# Substitutions in a helical minibinder against a clostridial (2Fe-2S) ferredoxin domain-containing protein

The target was a (2Fe-2S) ferredoxin domain-containing protein from Clostridia, modelled with this sequence: MRSLEELKAIKEKAEKTISVRENTGASTITVAMGTCGISNGAREVLTAVIEELNTRGLANIHVTQTGCPGLCHKEPIVTVTVPGKNPYMYGKVTPENVKKIIVQHIVNNQPVTEWLVNLEE

The starting design was a minibinder of 68 residues: SEEEEFEEVMDALLVILQAAENDEEFLELFLEHVDFFIEEFEDEEMRRELRRLRRIGDRIRRRLRRAQ

Here is the predicted structure of the unmutated complex.
Amino acid sequence: MRSLEELKAIKEKAEKTISVRENTGASTITVAMGTCGISNGAREVLTAVIEELNTRGLANIHVTQTGCPGLCHKEPIVTVTVPGKNPYMYGKVTPENVKKIIVQHIVNNQPVTEWLVNLEE
Amino acid sequence: SEEEEFEEVMDALLVILQAAENDEEFLELFLEHVDFFIEEFEDEEMRRELRRLRRIGDRIRRRLRRAQ
């Protein structure tokens, strides 16, 4: 039988499986999924990330979610972490912007600097 | 509420979908549950979002079968 409770149990098992993959040395894309992010379209952004990675055959890129980072007016926020480098945080990301972030930052190793969040502002 | 349930369902399905990228067991669980929840919600936009996830799952299934 399917239920929300059953689905949540499967989610928890999936979260453990994802975290165990840590020794792959893979790049990670993290989407902030707090209330403010969801109101500004973060779910659509996360869906676009998963779709684009699958379309391009980039199955070795880890996708994760995090809670609200406290930067509501800059959401949706997407953070890209390449192994051995500092994480890069993108603000006001749209589903349309996702393709460029993936291609330029992950495939070509060139962050999209004009979309980076400036935390000192 | 239906909106609160939808948010929890979508959050869970997206996490499971992430695990399913390279795991057929999670993929089958994902597909079974997304099909169930498509029928649970009456809101057309909610159903549309679930069907989009279903299509992504189908694409993953085709990819995993080719890799075998």
């Amino acid at each position: 039988m399917r239920s929300l409770e059953e689905l949540k149990a499967i989610k928890e098992k999936a979260e453990k499986t994802i975290s165990v993959r840590e020794n792959t040395g893979a790049s990670t894309i993290t989407v902030a999924m707090g209330t403010c992010g969801i109101s500004n379209g973060a779910r659509e952004v996360l869906t676009a990330v998963i779709e684009e990675l699958n379309t391009r055959g980039l199955a070795n890129i880890h996708v994760t979610q995090t809670g609200c980072p406290g930067l509501c007016h800059k959401e949706p926020i997407v953070t890209v972490t390449v192994p051995g480098k500092n994480p890069y945080m993108y603000g006001k990301v749209t589903p349309e912007n996702v393709k460029k972030i993936i291609v330029q930052h992950i495939v070509n190793n060139q962050p999209v600097t004009e979309w980076l969040v400036n935390l000192e502002e | 509420s239906e909106e609160e349930e939808f948010e929890e369902v979508m959050d869970a399905l997206l996490v499971i979908l992430q695990a399913a990228e390279n795991d057929e067991e999670f993929l089958e669980l994902f597909l079974e549950h997304v099909d169930f929840f498509i029928e649970e919600f009456e809101d057309e936009e909610m159903r549309r979002e679930l069907r989009r996830l279903r299509r992504i799952g189908d694409r993953i299934r085709r990819r995993l079968r080719r890799a075998q």

The site was largely helical. Binder helix 1 lay along the target's N-terminal helix, from L4 to I18, and also reached target R43, L46, I50 and the strand residue V63. Binder helix 2 covered target R2, L7, I10 and their neighbours, while binder helix 3 met target T47, E51 and N54. All structures and binding changes described here were computed, not observed. Each round tested one substitution on the parent, the best design up to that point.

(1) V15Q replaced a valine in binder helix 1 that rested against target K11 and E15. With V15Q in place, the binder was predicted to underperform the parent by a wide margin, and valine was kept. The variant could not be placed reliably on the target. Lysine and glutamate have hydrocarbon stems beneath their charged tips, and these probably suited a compact nonpolar neighbour better than a longer amide.

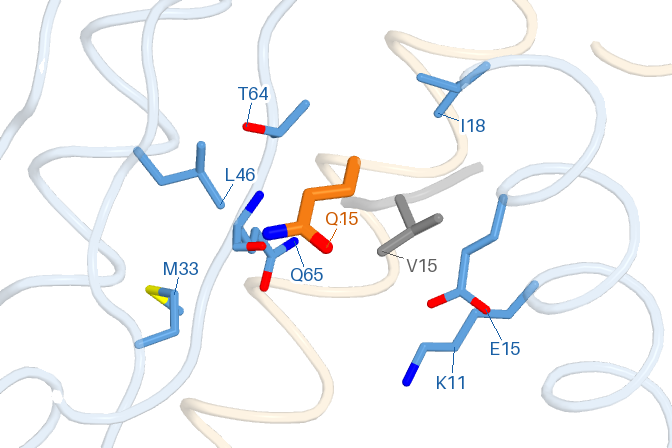
V15Q laid onto the parent's pose, with the old side chain in gray, the new one in orange and target residues, including K11, E15 and I18, in blue. Here and below, any dashes link polar atoms that lie close in one sampled model; the text counts only contacts that most of the models share.

(2) R52Y changed an arginine in binder helix 3 that touched target T47 and formed a salt bridge with target E51. The substitution appeared inconsequential for predicted binding and was not carried forward. Tyrosine still met T47 and hydrogen-bonded to E51, although binder I56 lost its contact with that glutamate. One polar interaction may have stood in for the other.

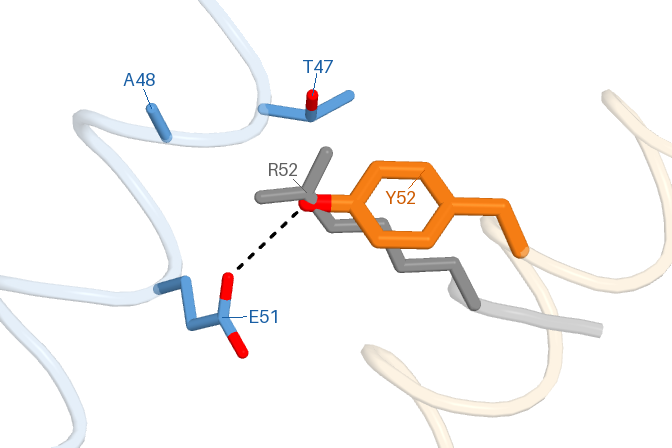
R52Y beside target T47, A48 and E51.

(3) I56Y put an aromatic ring in place of a helix 3 isoleucine that leaned on target E51. Predicted affinity went down, and isoleucine stayed. The tyrosine lay against target I50 and N54, while binder L17 lost I50, binder R59 its salt bridge to E51, and binder R63 its hydrogen bond to N54. The larger ring seems to have made room for itself at its neighbours' expense.

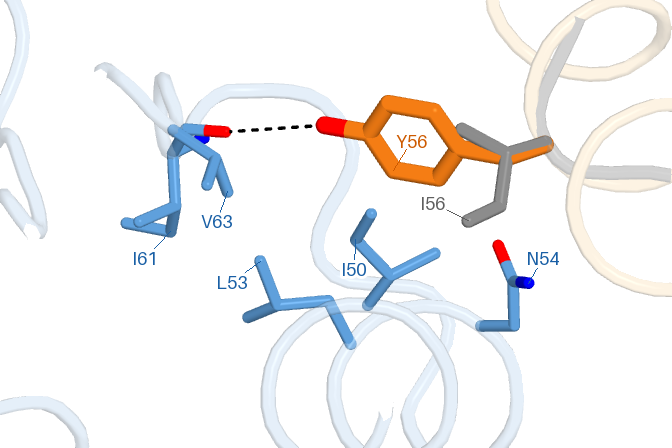
I56Y near target I50, L53 and N54, with the parent laid onto the variant's pose.

(4) R59A shortened a helix 3 arginine that paired with target E51 and lay against target N54. The variant was expected to bind more strongly than the parent and became the new parent. Alanine only grazed N54, but binder R63 now settled against that residue, and binder Q18 gained hydrogen bonds to target Q65 and the backbone of target V63. Removing a long side chain may have let the binder seat better, outweighing the lost salt bridge.

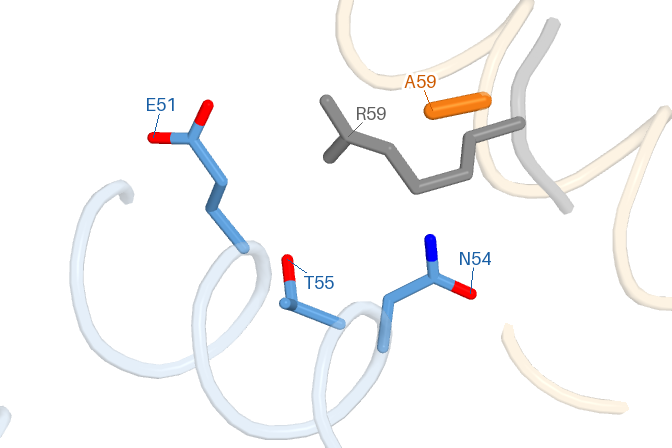
R59A with target E51, N54 and T55.

(5) E32Q neutralised a helix 2 glutamate that formed a salt bridge with target R2. With E32Q in place, the binder was predicted to match the parent, which was retained. Glutamine made no persistent contact with the target. The original ion pair probably contributed little, as is common where water competes for both charges.

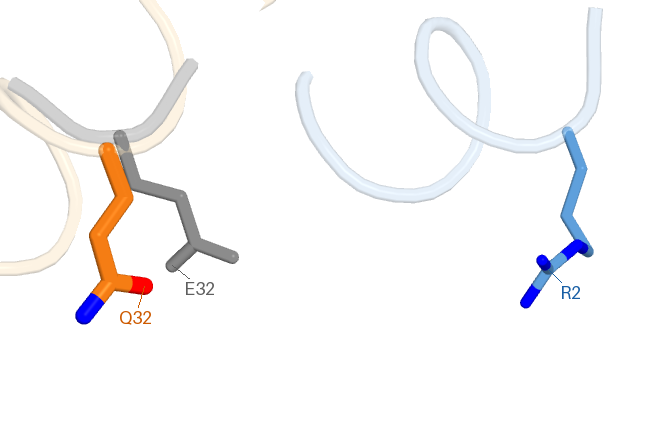
E32Q and target R2.

(6) R63S trimmed a helix 3 arginine that both rested on target N54 and hydrogen-bonded to it. In the model, R63S appeared to make no real difference to binding, so arginine remained. Serine also hydrogen-bonded to N54, and binder R52 gained a hydrogen bond to target T47. A small polar group was apparently sufficient here.

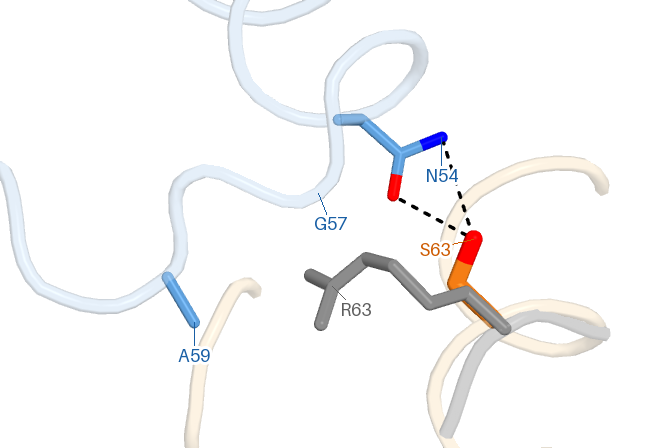
R63S alongside target N54, G57 and A59.

(7) I16K introduced a charge at a helix 1 isoleucine nestled among target L7, I10 and K11. Predicted affinity fell sharply, and the substitution was dropped. The model found no dependable binding arrangement. Lysine would presumably have forced a positive charge into a nonpolar patch, close to the like charge of target K11.

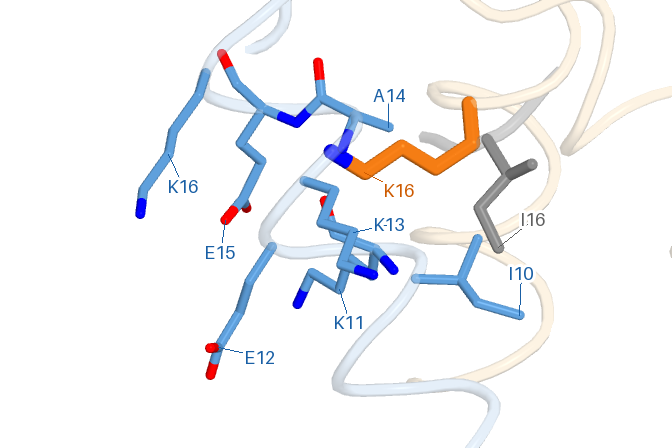
I16K laid onto the parent's pose, near target I10, K11 and A14.

(8) Q18M exchanged a helix 1 glutamine that touched target I18, V63 and Q65 and hydrogen-bonded to Q65 and the V63 backbone. The variant was expected to show stronger binding than the parent and took its place. Methionine gave up the hydrogen bonds but kept those neighbours and added target L46, I50 and T64. Binder D11 also switched its salt bridge from target K11 to target R43. A flexible nonpolar chain likely filled this mostly hydrophobic pocket better than an amide.

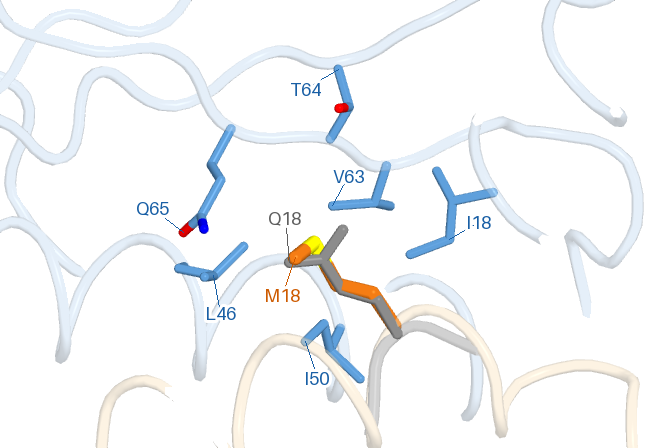
Q18M among target I18, L46, I50, V63, T64 and Q65.

(9) H33Q replaced a helix 2 histidine that, in this parent, contacted target L7 and I10. With H33Q in place, the binder appeared to equal the parent in computed affinity, and histidine was kept. Glutamine reached the same residues, though binder I16 lost touch with target L7. The ring itself seemed dispensable.

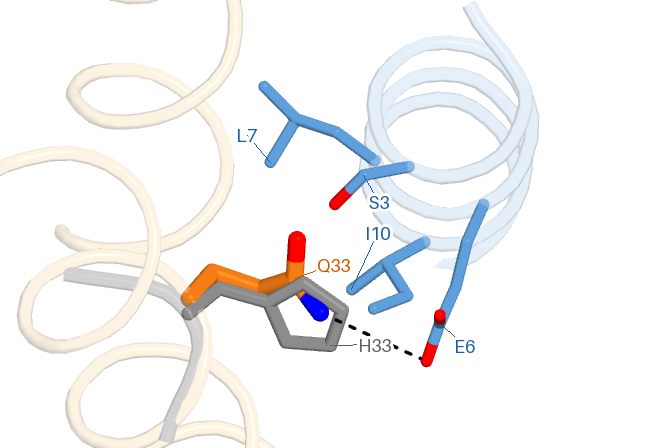
H33Q with target S3, E6, L7 and I10.

(10) E21R reversed the charge of a helix 1 glutamate that only brushed target I50, L53 and N54. The substitution appeared beneficial to predicted binding and was carried forward with R59A and Q18M. Arginine lay along target I50, L53 and V63 and hydrogen-bonded to the backbone of target L58 and I61. Both parts of the side chain probably helped: its stem covered nonpolar surface, and its tip could donate hydrogen bonds to backbone carbonyls, which a carboxylate cannot.

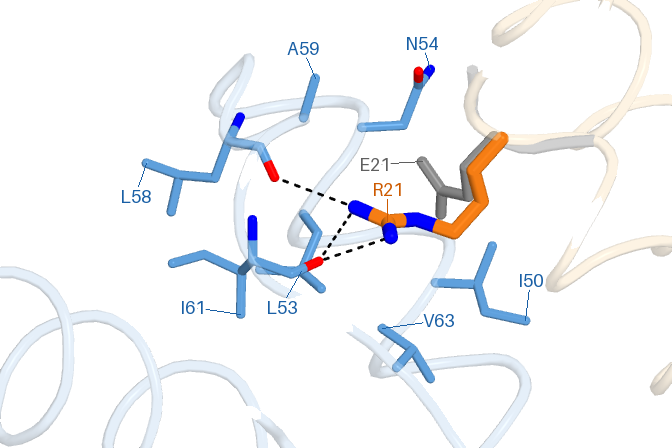
E21R beside target I50, L53, L58, I61 and V63.

(11) A19V enlarged a helix 1 alanine that sat against target A14 and I18. Predicted affinity stayed about the same, and so the parent stood. Valine additionally reached target T17, and binder N22 came to rest on target A59, but binder F26 lost T17 and binder R21 lost target I50. The gains and losses plausibly cancelled.

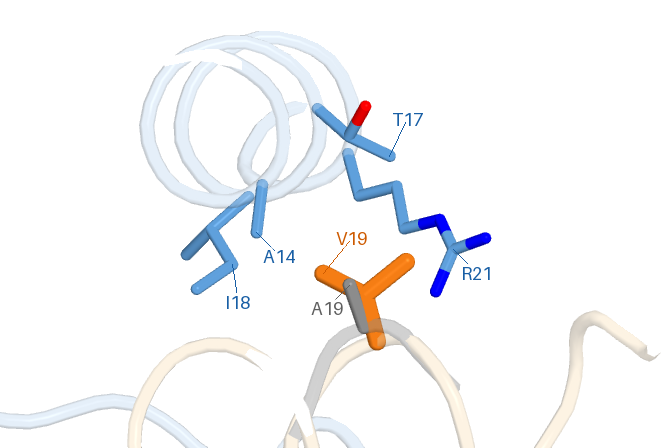
A19V with target A14, T17, I18 and R21.

(12) L17I moved the branch point of a helix 1 leucine in contact with target I50. The variant was expected to bind on par with the parent and was not adopted. Isoleucine scarcely reached I50, while binder I56 picked up target T47. The exact fit at binder position 17 seemed to matter little.

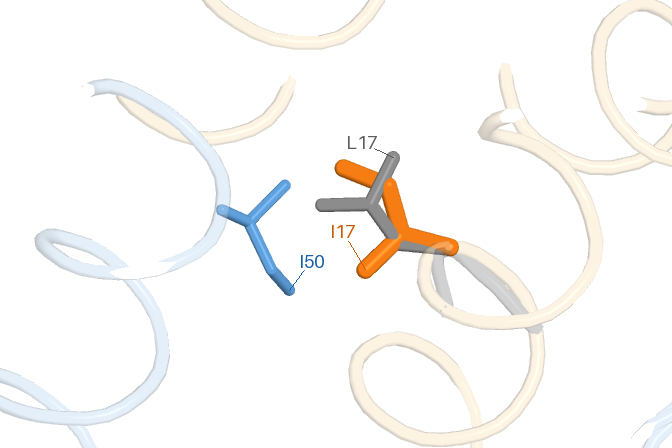
L17I next to target I50.

(13) E7Q removed the charge from a helix 1 glutamate that formed a salt bridge with target R43. With E7Q in place, the binder was predicted to perform like the parent, and glutamate stayed. Glutamine held R43 through hydrogen bonding, partly involving the backbone, which may have compensated for the ion pair.

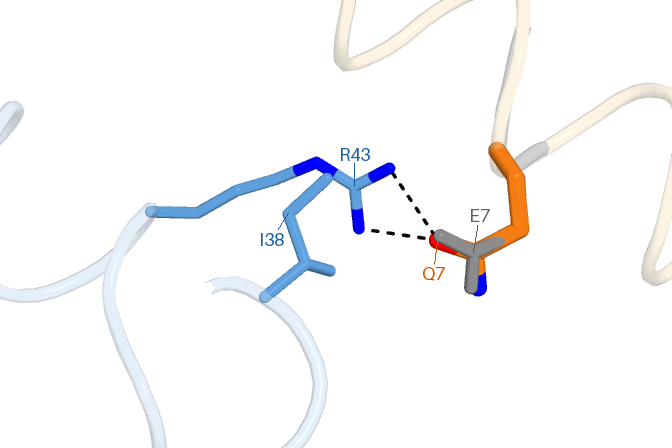
E7Q with target I38 and R43.

(14) F37Y added a hydroxyl to a helix 2 phenylalanine that covered target S3, L4 and L7. The substitution appeared neutral for modelled binding and was set aside. Tyrosine stayed against L7 and hydrogen-bonded to the L4 backbone, but no longer lay closely on S3 and L4. This looked like an even trade of surface contact for a polar bond.

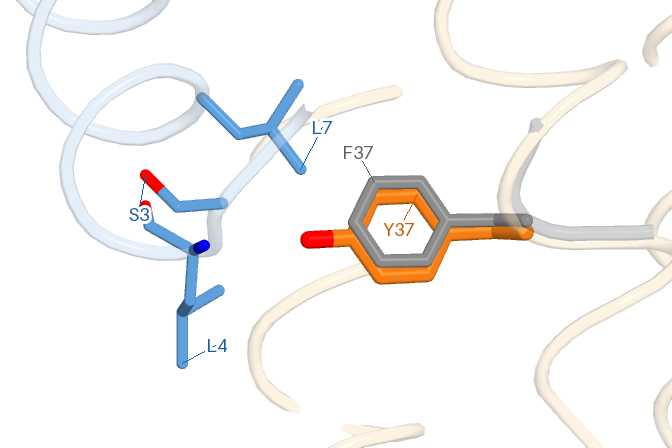
F37Y near target S3, L4 and L7.

(15) A12K placed lysine at a helix 1 alanine that lay against target L7 and K11. Predicted affinity dropped steeply, and alanine was retained. The lysine lost L7 and sat close to the positive charge of K11, and the binder shifted. Binder E2, E5 and F6 gained contacts with target M1, K8 and L4, respectively, whereas binder E8 lost L4 and its salt bridge to K8, and binder M10 lost target R43. Bulk and charge repulsion probably displaced the helix, although this variant could not separate the two.

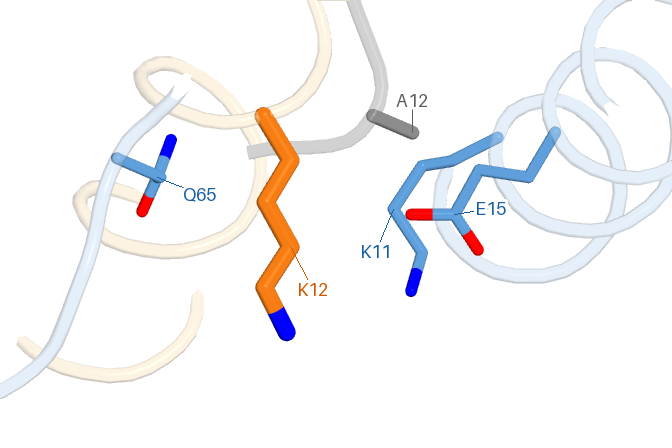
A12K near target K11, E15 and Q65, with the parent laid onto the variant's pose.

(16) I60R replaced a helix 3 isoleucine that rested on target N54. The variant was expected to bind far more weakly than the parent and was discarded. Arginine hydrogen-bonded to N54 instead of lying against it, and the backbone hydrogen bond between binder A59 and target N54 disappeared. Isoleucine may have helped seat helix 3, but these modest contact changes did not fully explain so large a loss.

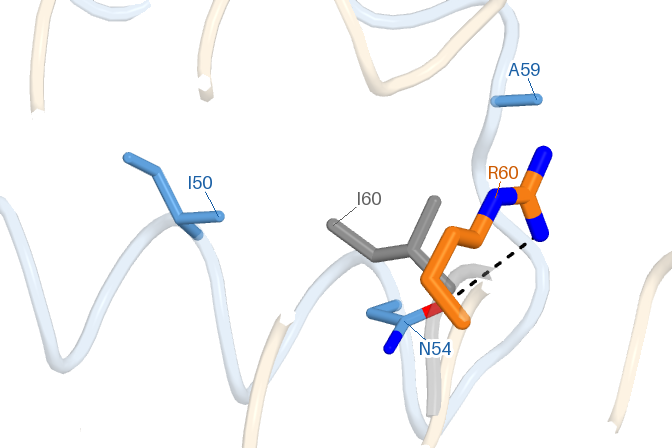
I60R with target I50, N54 and A59.

(17) V15N put a short amide in place of the binder valine that touched target K11 and E15. With V15N in place, the binder was predicted to fall far short of the parent, so valine stayed. As with glutamine in round 1, no reliable bound structure emerged. Because asparagine is close to valine in size, the shared problem was more likely polarity than length.

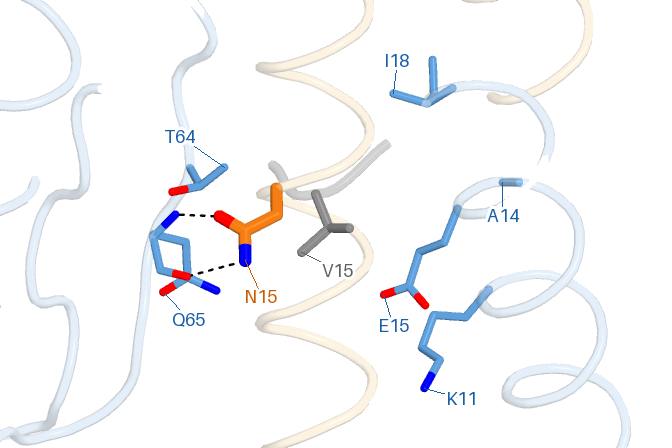
V15N among target K11, A14, E15, I18 and Q65.

(18) L17F substituted an aromatic ring for the binder leucine beside target I50. It appeared to have little effect on predicted binding, and leucine was kept. Phenylalanine maintained the contact with I50, while binder R21 lost its own. Together with round 12, this suggested that the position accepted nonpolar side chains of several shapes.

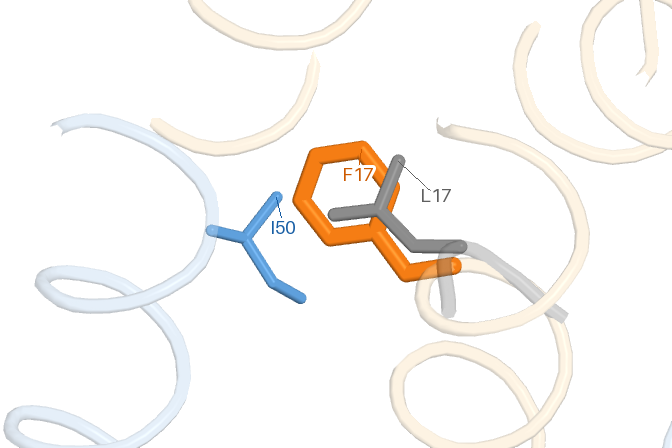
L17F next to target I50.

(19) H33N shortened the helix 2 histidine, which in the current parent touched target R2, E6 and L7. Predicted affinity was essentially unchanged, and the parent was retained. Asparagine kept R2 and L7 but not E6. As in round 9, an amide seemed able to do what the ring did.

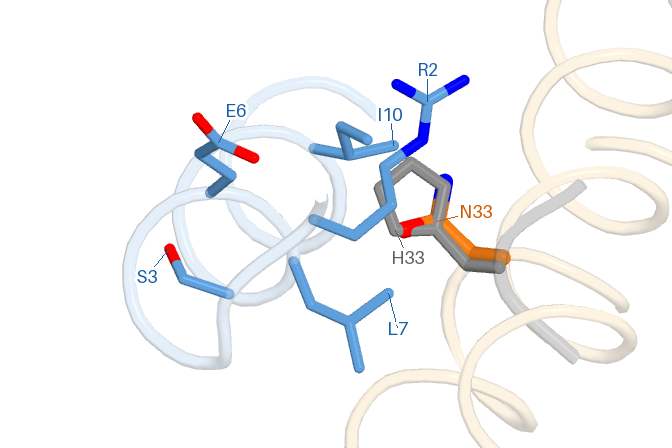
H33N with target R2, S3, E6, L7 and I10.

The best design overall was the parent established in round 10, which combined Q18M, E21R and R59A. It was predicted to bind far better than the starting design, and its interface was modelled with confidence.

Its sequence was: SEEEEFEEVMDALLVILMAARNDEEFLELFLEHVDFFIEEFEDEEMRRELRRLRRIGDAIRRRLRRAQ

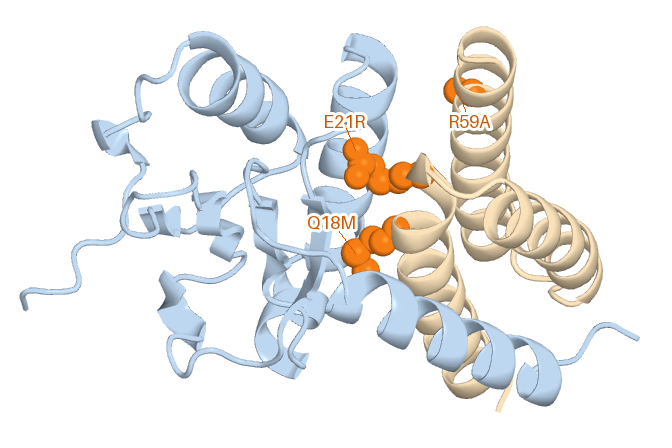
The whole final complex, with the target in pale blue, the binder in pale orange and the substituted binder side chains M18, R21 and A59 as orange spheres.

Taken together, the predictions favoured an interface carried mainly by a nonpolar face on binder helix 1. Against the stretch from target L7 to E15, they preferred small alanine at binder position 12, compact valine at 15 and isoleucine at 16, even though charged target residues lined that surface. At binder position 18 they favoured a flexible hydrophobic chain reaching target I18, L46 and V63. At binder position 21 they favoured a long hydrogen-bond donor able to reach the backbone of target L58 and I61. On binder helix 3, facing target E51 and N54, the preferred pattern was isoleucine at 56 and 60 with a small residue at 59.

The predictions argued against lysine at binder positions 12 and 16, amides at 15 and arginine at 60, and less severely against tyrosine at 56. Binder positions 7, 17, 19, 32, 33, 37, 52 and 63 tolerated the substitutions tried. No salt bridge that was substituted away proved necessary for predicted affinity, so the modelled target seemed chiefly to reward well-fitted nonpolar contact, supported by hydrogen bonds to its backbone.